# A nanobody against the strands and loops of a phage tail protein

A phenylalanine stands out on one strand of this site, an aromatic ring among small serines, an isoleucine and several acidic side chains. It belongs to a phage tail protein from Enterococcus, and the binder is a 122-residue nanobody. All structures and binding outcomes here are computational estimates, and none has been measured.

Target sequence: MTLSPKNSAAVAGTAGSRQLAANVLPEKATNKKVFFSIEPVTEGLAVSESGLISWTESVPAGTYTTSCITEDGSFADSNTLTLSEPEG

Starting nanobody: QVQLQESGGGLVQAGGSLRLSCAASGTGFRIILMGWYRQAPGKERELVAGILGSVRPIYADSVKGRFTISRDNAKNTVYLQMNSLKPEDTAVYYCAVNVRINEDYPDSEFYWGQGTQVTVSS

Here is the predicted structure of the unmutated complex.
């Protein structure tokens, strides 16, 4: 399993989202389940069970890491989301 | 590089408890997962419990409700409290960490402890 992209970027102050892809091999469908966690824990910031990172306008500029592991624990990977400061 | 120091393990009667610990040392890496895997004779290594990132515990179904994983982030140390032990928990328990060493490098890597024997007698 690999997670792509490994880095994402957006501007804070506006709601947004980024879809992550967990590429699980081999092709067998039954063991493709993965777990996600995003940190630091922030109100308005979440990652879904399908790998969709979402944030509201209240989430401050900063770096947020999503970690991913296959259900059987054989593979792990991460994404770093950088929300930059709005110009101002 | 990452180095792992394991402690704990041993022989215990069914229904008993053990506590394992594992400390990660080294610099220049970000931990994606830290936890415990086990391997019984004739079986494949399996995940027992891990902390995903620094916050989310993950457990194998076979240990849910009996084992508790925790992490001291300041010490990069994980602890596995094993309660209500059964003979089928008998295995070598390996501390493992998956890390990203360089943000520009695409690969994450597993590092493994030497393993500690846990034996549960009936």

Numbering runs sequentially along each chain, without an antibody scheme. That ring is the target's Phe35, and the nanobody's CDR2 lies over it and the adjoining strands. CDR1 and CDR3 meet around the target's Ala76 to Ser78, while framework residues Tyr37 and Leu47 rest against the target's loop at Gly73. Every swap is made in the binder, starting from the running best.

## CDR1 and CDR3 around the target's Ser78

Trial 1 puts tyrosine in place of Arg30 and glutamate in place of Asp107, and the binder is predicted to outbind the starting design. In CDR1, Tyr30 keeps the arginine's contact with the target's Thr65 but hydrogen-bonds to Ser67 instead of Ser78. Position 107 has no lasting contact either way, so the tyrosine is the likelier contributor, though it is not tested alone. Both swaps carry forward.

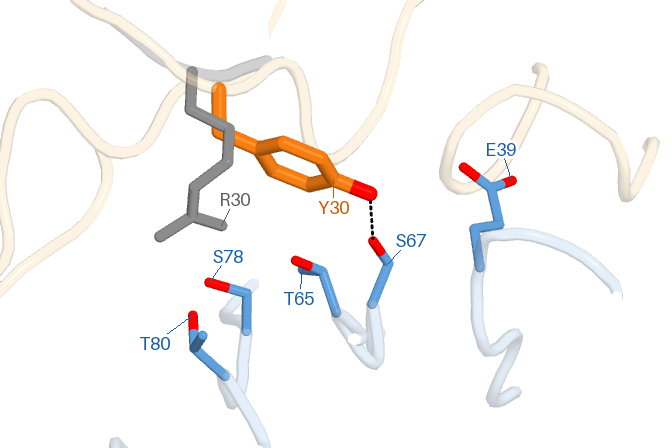
Tyrosine in place of Arg30, with the old side chain gray, the new one orange, and target residues including Thr65, Ser67 and Ser78 blue. Throughout, dashed lines are the polar contacts of just the one model drawn; the text follows the consensus of the predictions, so the two can differ.

With leucine in place of Arg100 and arginine in place of Glu103, both in CDR3, trial 2 underperforms the running best in the prediction. Leucine removes a positive charge near the target's Lys6 but cannot keep the hydrogen bond to Ser78. Arg103 only grazes the target's Thr80, and the binder's Ile32 loses contact with the target's Ser67. The lost contacts may outweigh any relief from repulsion.

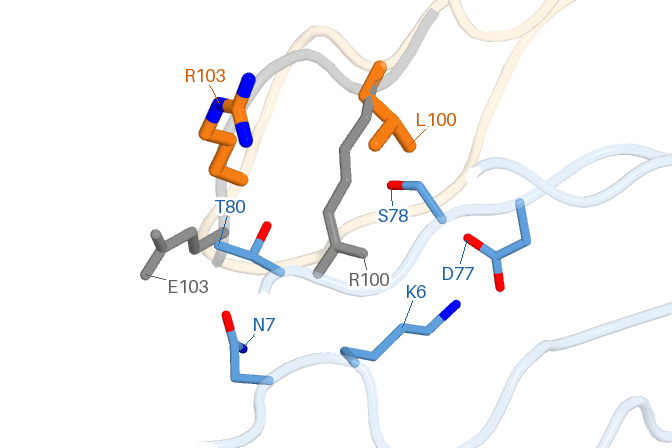
Leucine in place of Arg100 and arginine in place of Glu103, near the target's Lys6, Ser78 and Thr80.

## The central strands and the Glu39 edge

Trial 3 combines histidine in place of Leu52, valine in place of Asn98 and tyrosine in place of Phe110: a large predicted impairment. No reliable pose emerges. Leu52 in CDR2 had bridged the target's Phe35 to Ser37 and Ser67 to Ile69, where a polar ring may fit poorly. The other two residues had touched the target's Ala76 and Ser74, so the cause stays uncertain.

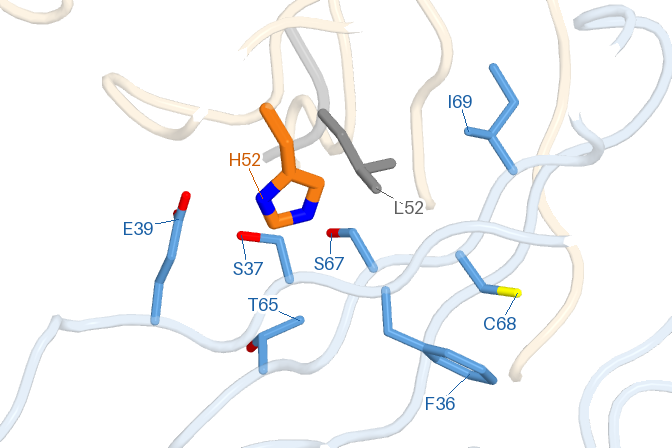
Histidine in place of Leu52, laid onto the earlier pose, by the target's Ser37, Ser67 and Ile69.

In trial 4, the binder with asparagine in place of Ile32 and leucine in place of Arg56 is expected to fall far below the running best. Ile32 had covered the target's Ser67 and Ala76 to Ser78, whereas polar asparagine just brushes Ser67. Leu56 still meets the target's Ser37 but loses Phe35 and cannot hydrogen-bond to the Phe36 backbone. The binder shifts, plausibly because two anchors weaken together.

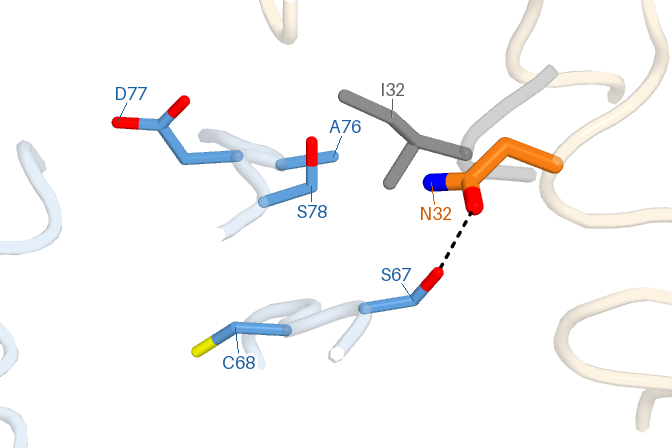
Asparagine in place of Ile32, beside the target's Ser67 and Ala76 to Ser78.

Trial 5 assesses lysine in place of Tyr30, serine in place of Leu52 and lysine in place of Ser54, and computed performance drops far below the running best. The complex cannot be modelled with confidence. Serine probably offers too little surface to replace leucine across the strands, and the hydrogen bonds of Tyr30 and Ser54 to the target's Ser67 and Glu39 are also at risk.

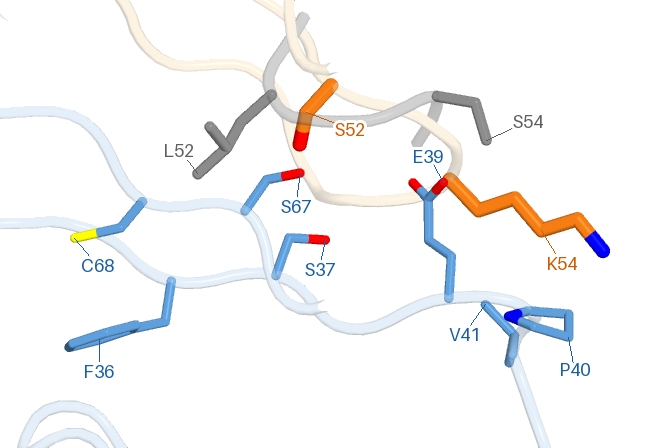
Serine in place of Leu52 and lysine in place of Ser54, laid onto the earlier pose, near the target's Ser37, Glu39 and Ser67.

## CDR3 at the target's Ala76, and CDR2 along the sheet

Trial 6 brings isoleucine in place of Ser108 and leucine in place of Phe110: a probable impairment. Ile108 leans on the target's Asp77 but has no hydroxyl to bond with the Ala76 backbone, and Leu110 loses the ring's contact with the target's Ser74. A greasy contact with an acidic residue is likely poor compensation.

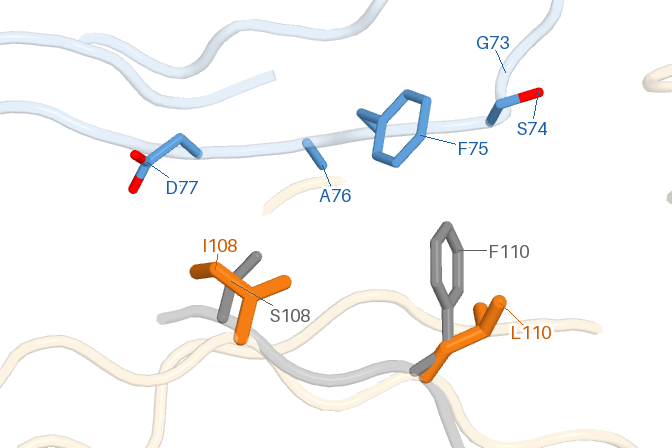
Isoleucine in place of Ser108 and leucine in place of Phe110, by the target's Ser74, Ala76 and Asp77.

The binder of trial 7, with arginine in place of Ser54 and tyrosine in place of Ser108, is predicted to underperform the running best. Arg54 lies against the target's Glu39 without a salt bridge, and both hydrogen bonds there disappear. Tyr108 loses the bond to the target's Ala76. Tyr30 and Leu52 pick up new contacts, but Ile32 and Leu52 shed others, suggesting that the larger side chains disturb the fit.

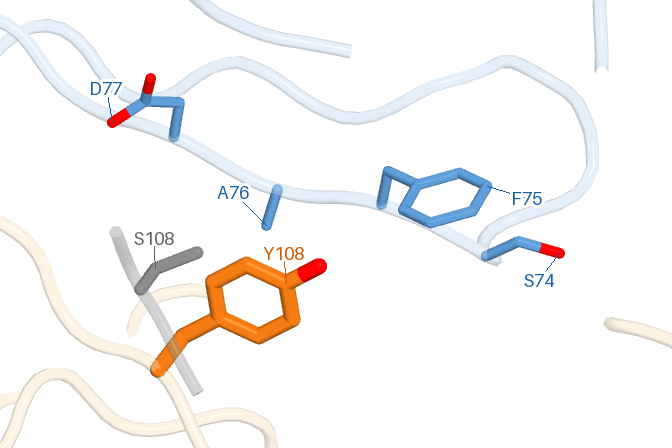
Tyrosine in place of Ser108, next to the target's Ala76 and Asp77.

Trial 8 assesses phenylalanine in place of Leu52, threonine in place of Ser54 and lysine in place of Pro106; the modelled binder does far worse than the running best. The local contacts hardly explain this. Phe52 touches everything leucine did, Thr54 keeps the bonds to the target's Glu39, and Lys106 adds bonds to Asn7 and Ser78. However, the binder's Tyr30 comes off the target and Ile32 loses the target's Asp77, so added bulk may be prying CDR1 loose.

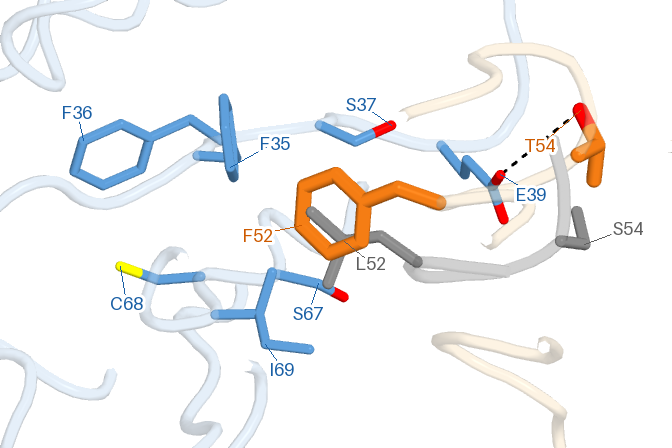
Phenylalanine in place of Leu52 and threonine in place of Ser54, over the target's Phe35, Glu39 and Ile69.

Trial 9 has isoleucine in place of Leu33 and lysine in place of Arg56: a probable wash. Ile33 sits on the target's Ile69 as leucine did. Lys56 loses the target's Phe35 but keeps Ser37 and the bond to the Phe36 backbone, so the essential chemistry seems preserved. Neither swap is kept.

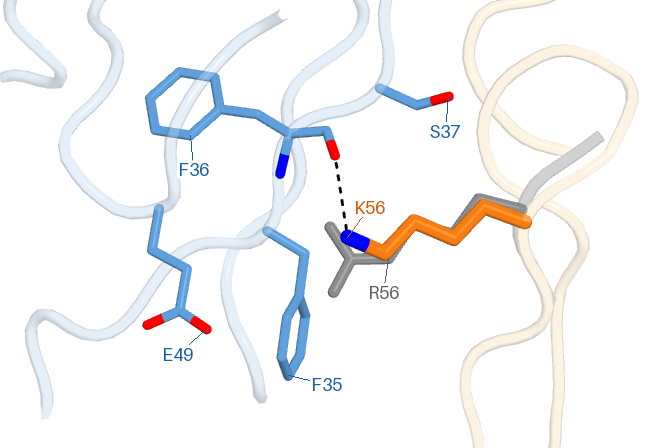
Lysine in place of Arg56, near the target's Phe35, Phe36 and Ser37.

With histidine in place of Gly53 and threonine in place of Ser54, the binder of trial 10 is predicted to trail the running best by a wide margin. It finds no dependable pose. Gly53 had skimmed the target's Glu39 and Ser67, where a ring may lack room. Threonine kept its bonds in trial 8, but that variant also fared badly, so neither swap is cleared.

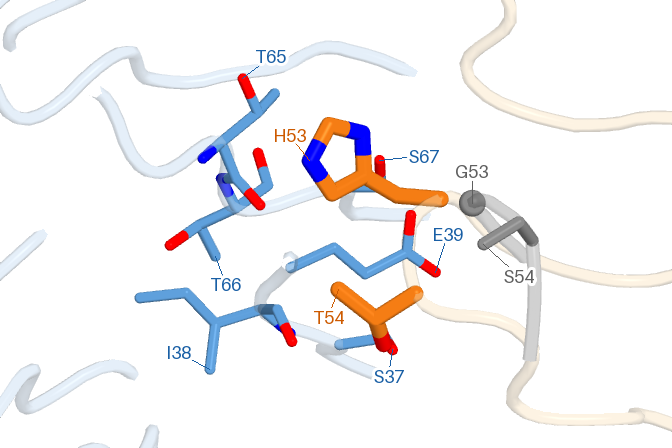
Histidine in place of Gly53 and threonine in place of Ser54, laid onto the earlier pose, by the target's Glu39 and Ser67.

## The Ala76 strand and the rim of the site

Trial 11 assesses methionine in place of Ile32, glycine in place of Arg100 and leucine in place of Ser108, and predicted binding falls far short of the running best. Met32 keeps most of isoleucine's contacts, but Gly100 and Leu108 lose the hydrogen bonds to the target's Ser78 and Ala76. The binder moves and its Leu47 leaves the target's loop, as though those bonds had helped hold the pose.

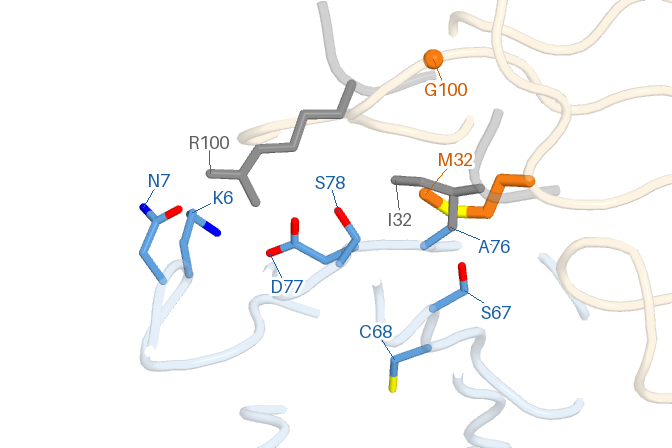
Methionine in place of Ile32 and glycine in place of Arg100, near the target's Ser67, Asp77 and Ser78.

Trial 12 combines glutamate in place of Ser54, aspartate in place of Pro106 and tryptophan in place of Phe110: a probable improvement. The contacts offer no clear reason. Glu54 keeps only the backbone bond to the target's like-charged Glu39 and rests against it, Trp110 lightly touches the target's Gly73, Ser74 and Ala76, and Tyr30 loses its hydrogen bond. Asp106 might suit the target's positive Lys6, though they scarcely meet. All three carry forward.

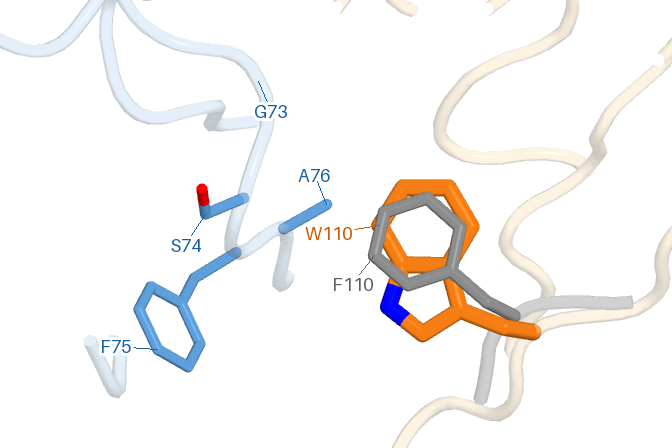
Tryptophan in place of Phe110, beside the target's Gly73, Ser74 and Ala76.

In trial 13, the binder with threonine in place of Tyr30, valine in place of Glu54 and leucine in place of Asp106 is expected to underperform the running best. The shorter Thr30 hardly reaches the target's Thr65, Val54 loses the backbone bond to Glu39, and Leu106 remains at the fringe of Lys6. Either lost contact could contribute.

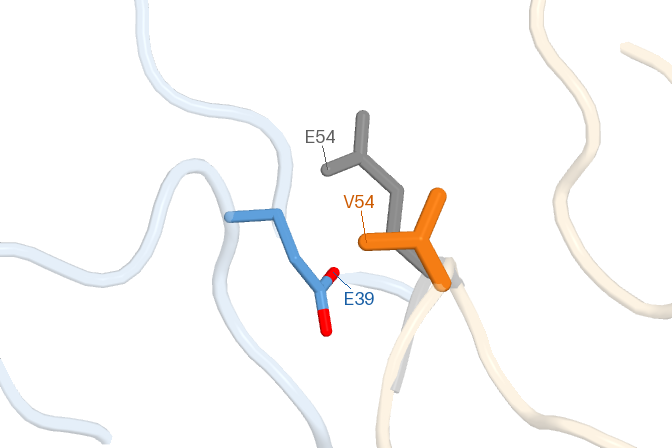
Valine in place of Glu54, against the target's Glu39.

## CDR1 and CDR2 over the target's Ser67 and Ile69

Trial 14 assesses phenylalanine in place of Leu33 and valine in place of Leu52; the binder is computed to outperform the running best. Phe33 keeps the hydrophobic contact with the target's Ile69, while Val52 draws back to Ser37, Ser67 and Ile69. The binder's Val55 gains a backbone bond to the target's Glu39. Perhaps the smaller side chain lets CDR2 settle closer while the ring fills space beside it. Both swaps carry forward, with the credit undivided.

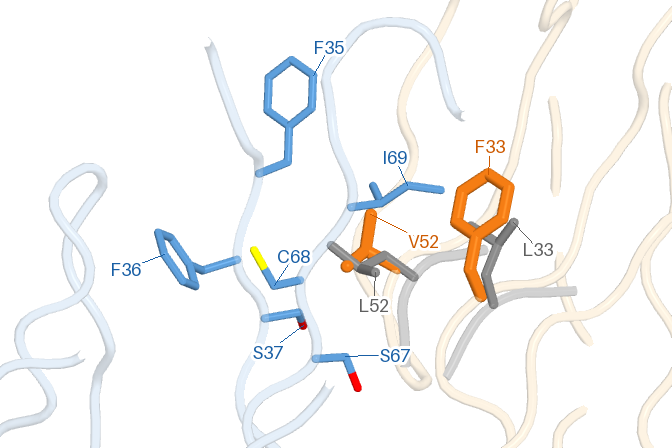
Valine in place of Leu52 and phenylalanine in place of Leu33, over the target's Ser37, Ser67 and Ile69.

Trial 15 puts serine in place of Ile32 and leucine in place of Val55: a large predicted impairment. Ser32 loses its hold on the target. Leu55 gives up the backbone bond to the target's Glu39 and the contact with Val41, lying instead against Glu39, Thr65 and Ser67. The pose moves, as with both earlier replacements of Ile32, which suggests that isoleucine helps seat the binder.

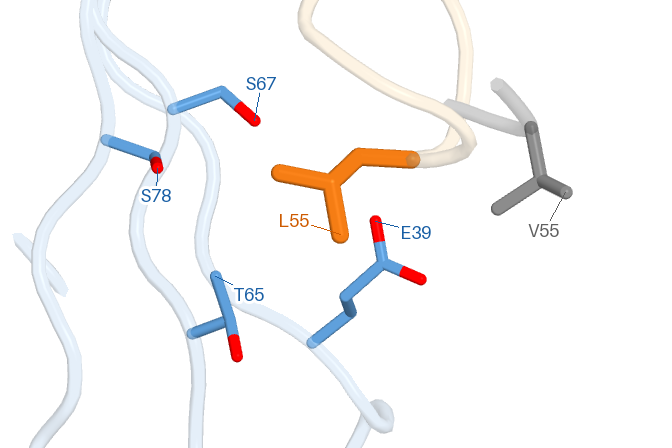
Leucine in place of Val55, with the old binder laid onto the new pose, near the target's Glu39, Thr65 and Ser67.

In trial 16, the binder with glutamate in place of Tyr30 and tyrosine in place of Val52 is predicted to do far worse than the running best. No trustworthy pose is found. Tyrosine may overfill the space at 52, consistent with the other rings tried there, while glutamate removes the ring that lay on the target's Thr65.

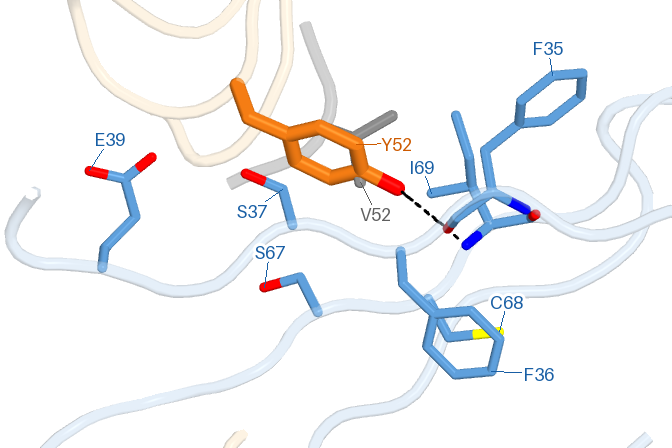
Tyrosine in place of Val52, by the target's Ser37, Ser67 and Ile69.

## The interface as a whole

The overall best is the design from trial 14, which has a confidently modelled interface and far better predicted binding than the start. It carries Tyr30, Phe33, Val52, Glu54, Asp106, Glu107 and Trp110.

Its sequence: QVQLQESGGGLVQAGGSLRLSCAASGTGFYIIFMGWYRQAPGKERELVAGIVGEVRPIYADSVKGRFTISRDNAKNTVYLQMNSLKPEDTAVYYCAVNVRINEDYDESEWYWGQGTQVTVSS

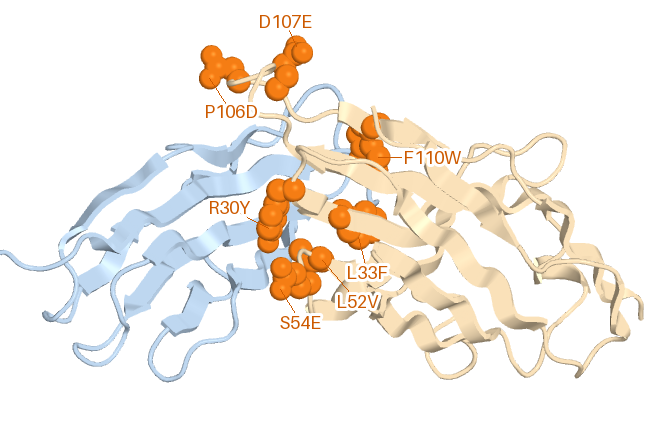
The whole final complex, with the target pale blue, the binder pale orange and side chains that differ from the start as orange spheres.

Since swaps always come in groups, each preference is an inference. The predictions favor a hydrophobic center in the binder: Ile32 over the target's Ser67, Asp77 and Ser78, a compact aliphatic residue at 52, and a nonpolar one at 33 against the target's Ile69. Tyr30 covers the target's Thr65, Ile58 meets Phe35, and the framework's Tyr37 and Leu47 hold the Gly73 loop.

Around that center, the predictions favor well-placed hydrogen bonds. The backbone at binder positions 54 and 55 engages the target's Glu39. A long basic side chain at 56 reaches the target's Phe36 backbone, and in the best design Arg56 also pairs with Glu49. Arg100 binds the target's Asp77 and Ser78, and the small Ser108 bonds to the Ala76 backbone.

The predictions argue against rings or serine at 52, bulk at 53 or 108, and replacing Ile32 or Arg100. Nor is a positive charge at 54 favored simply because the target's Glu39 is next door.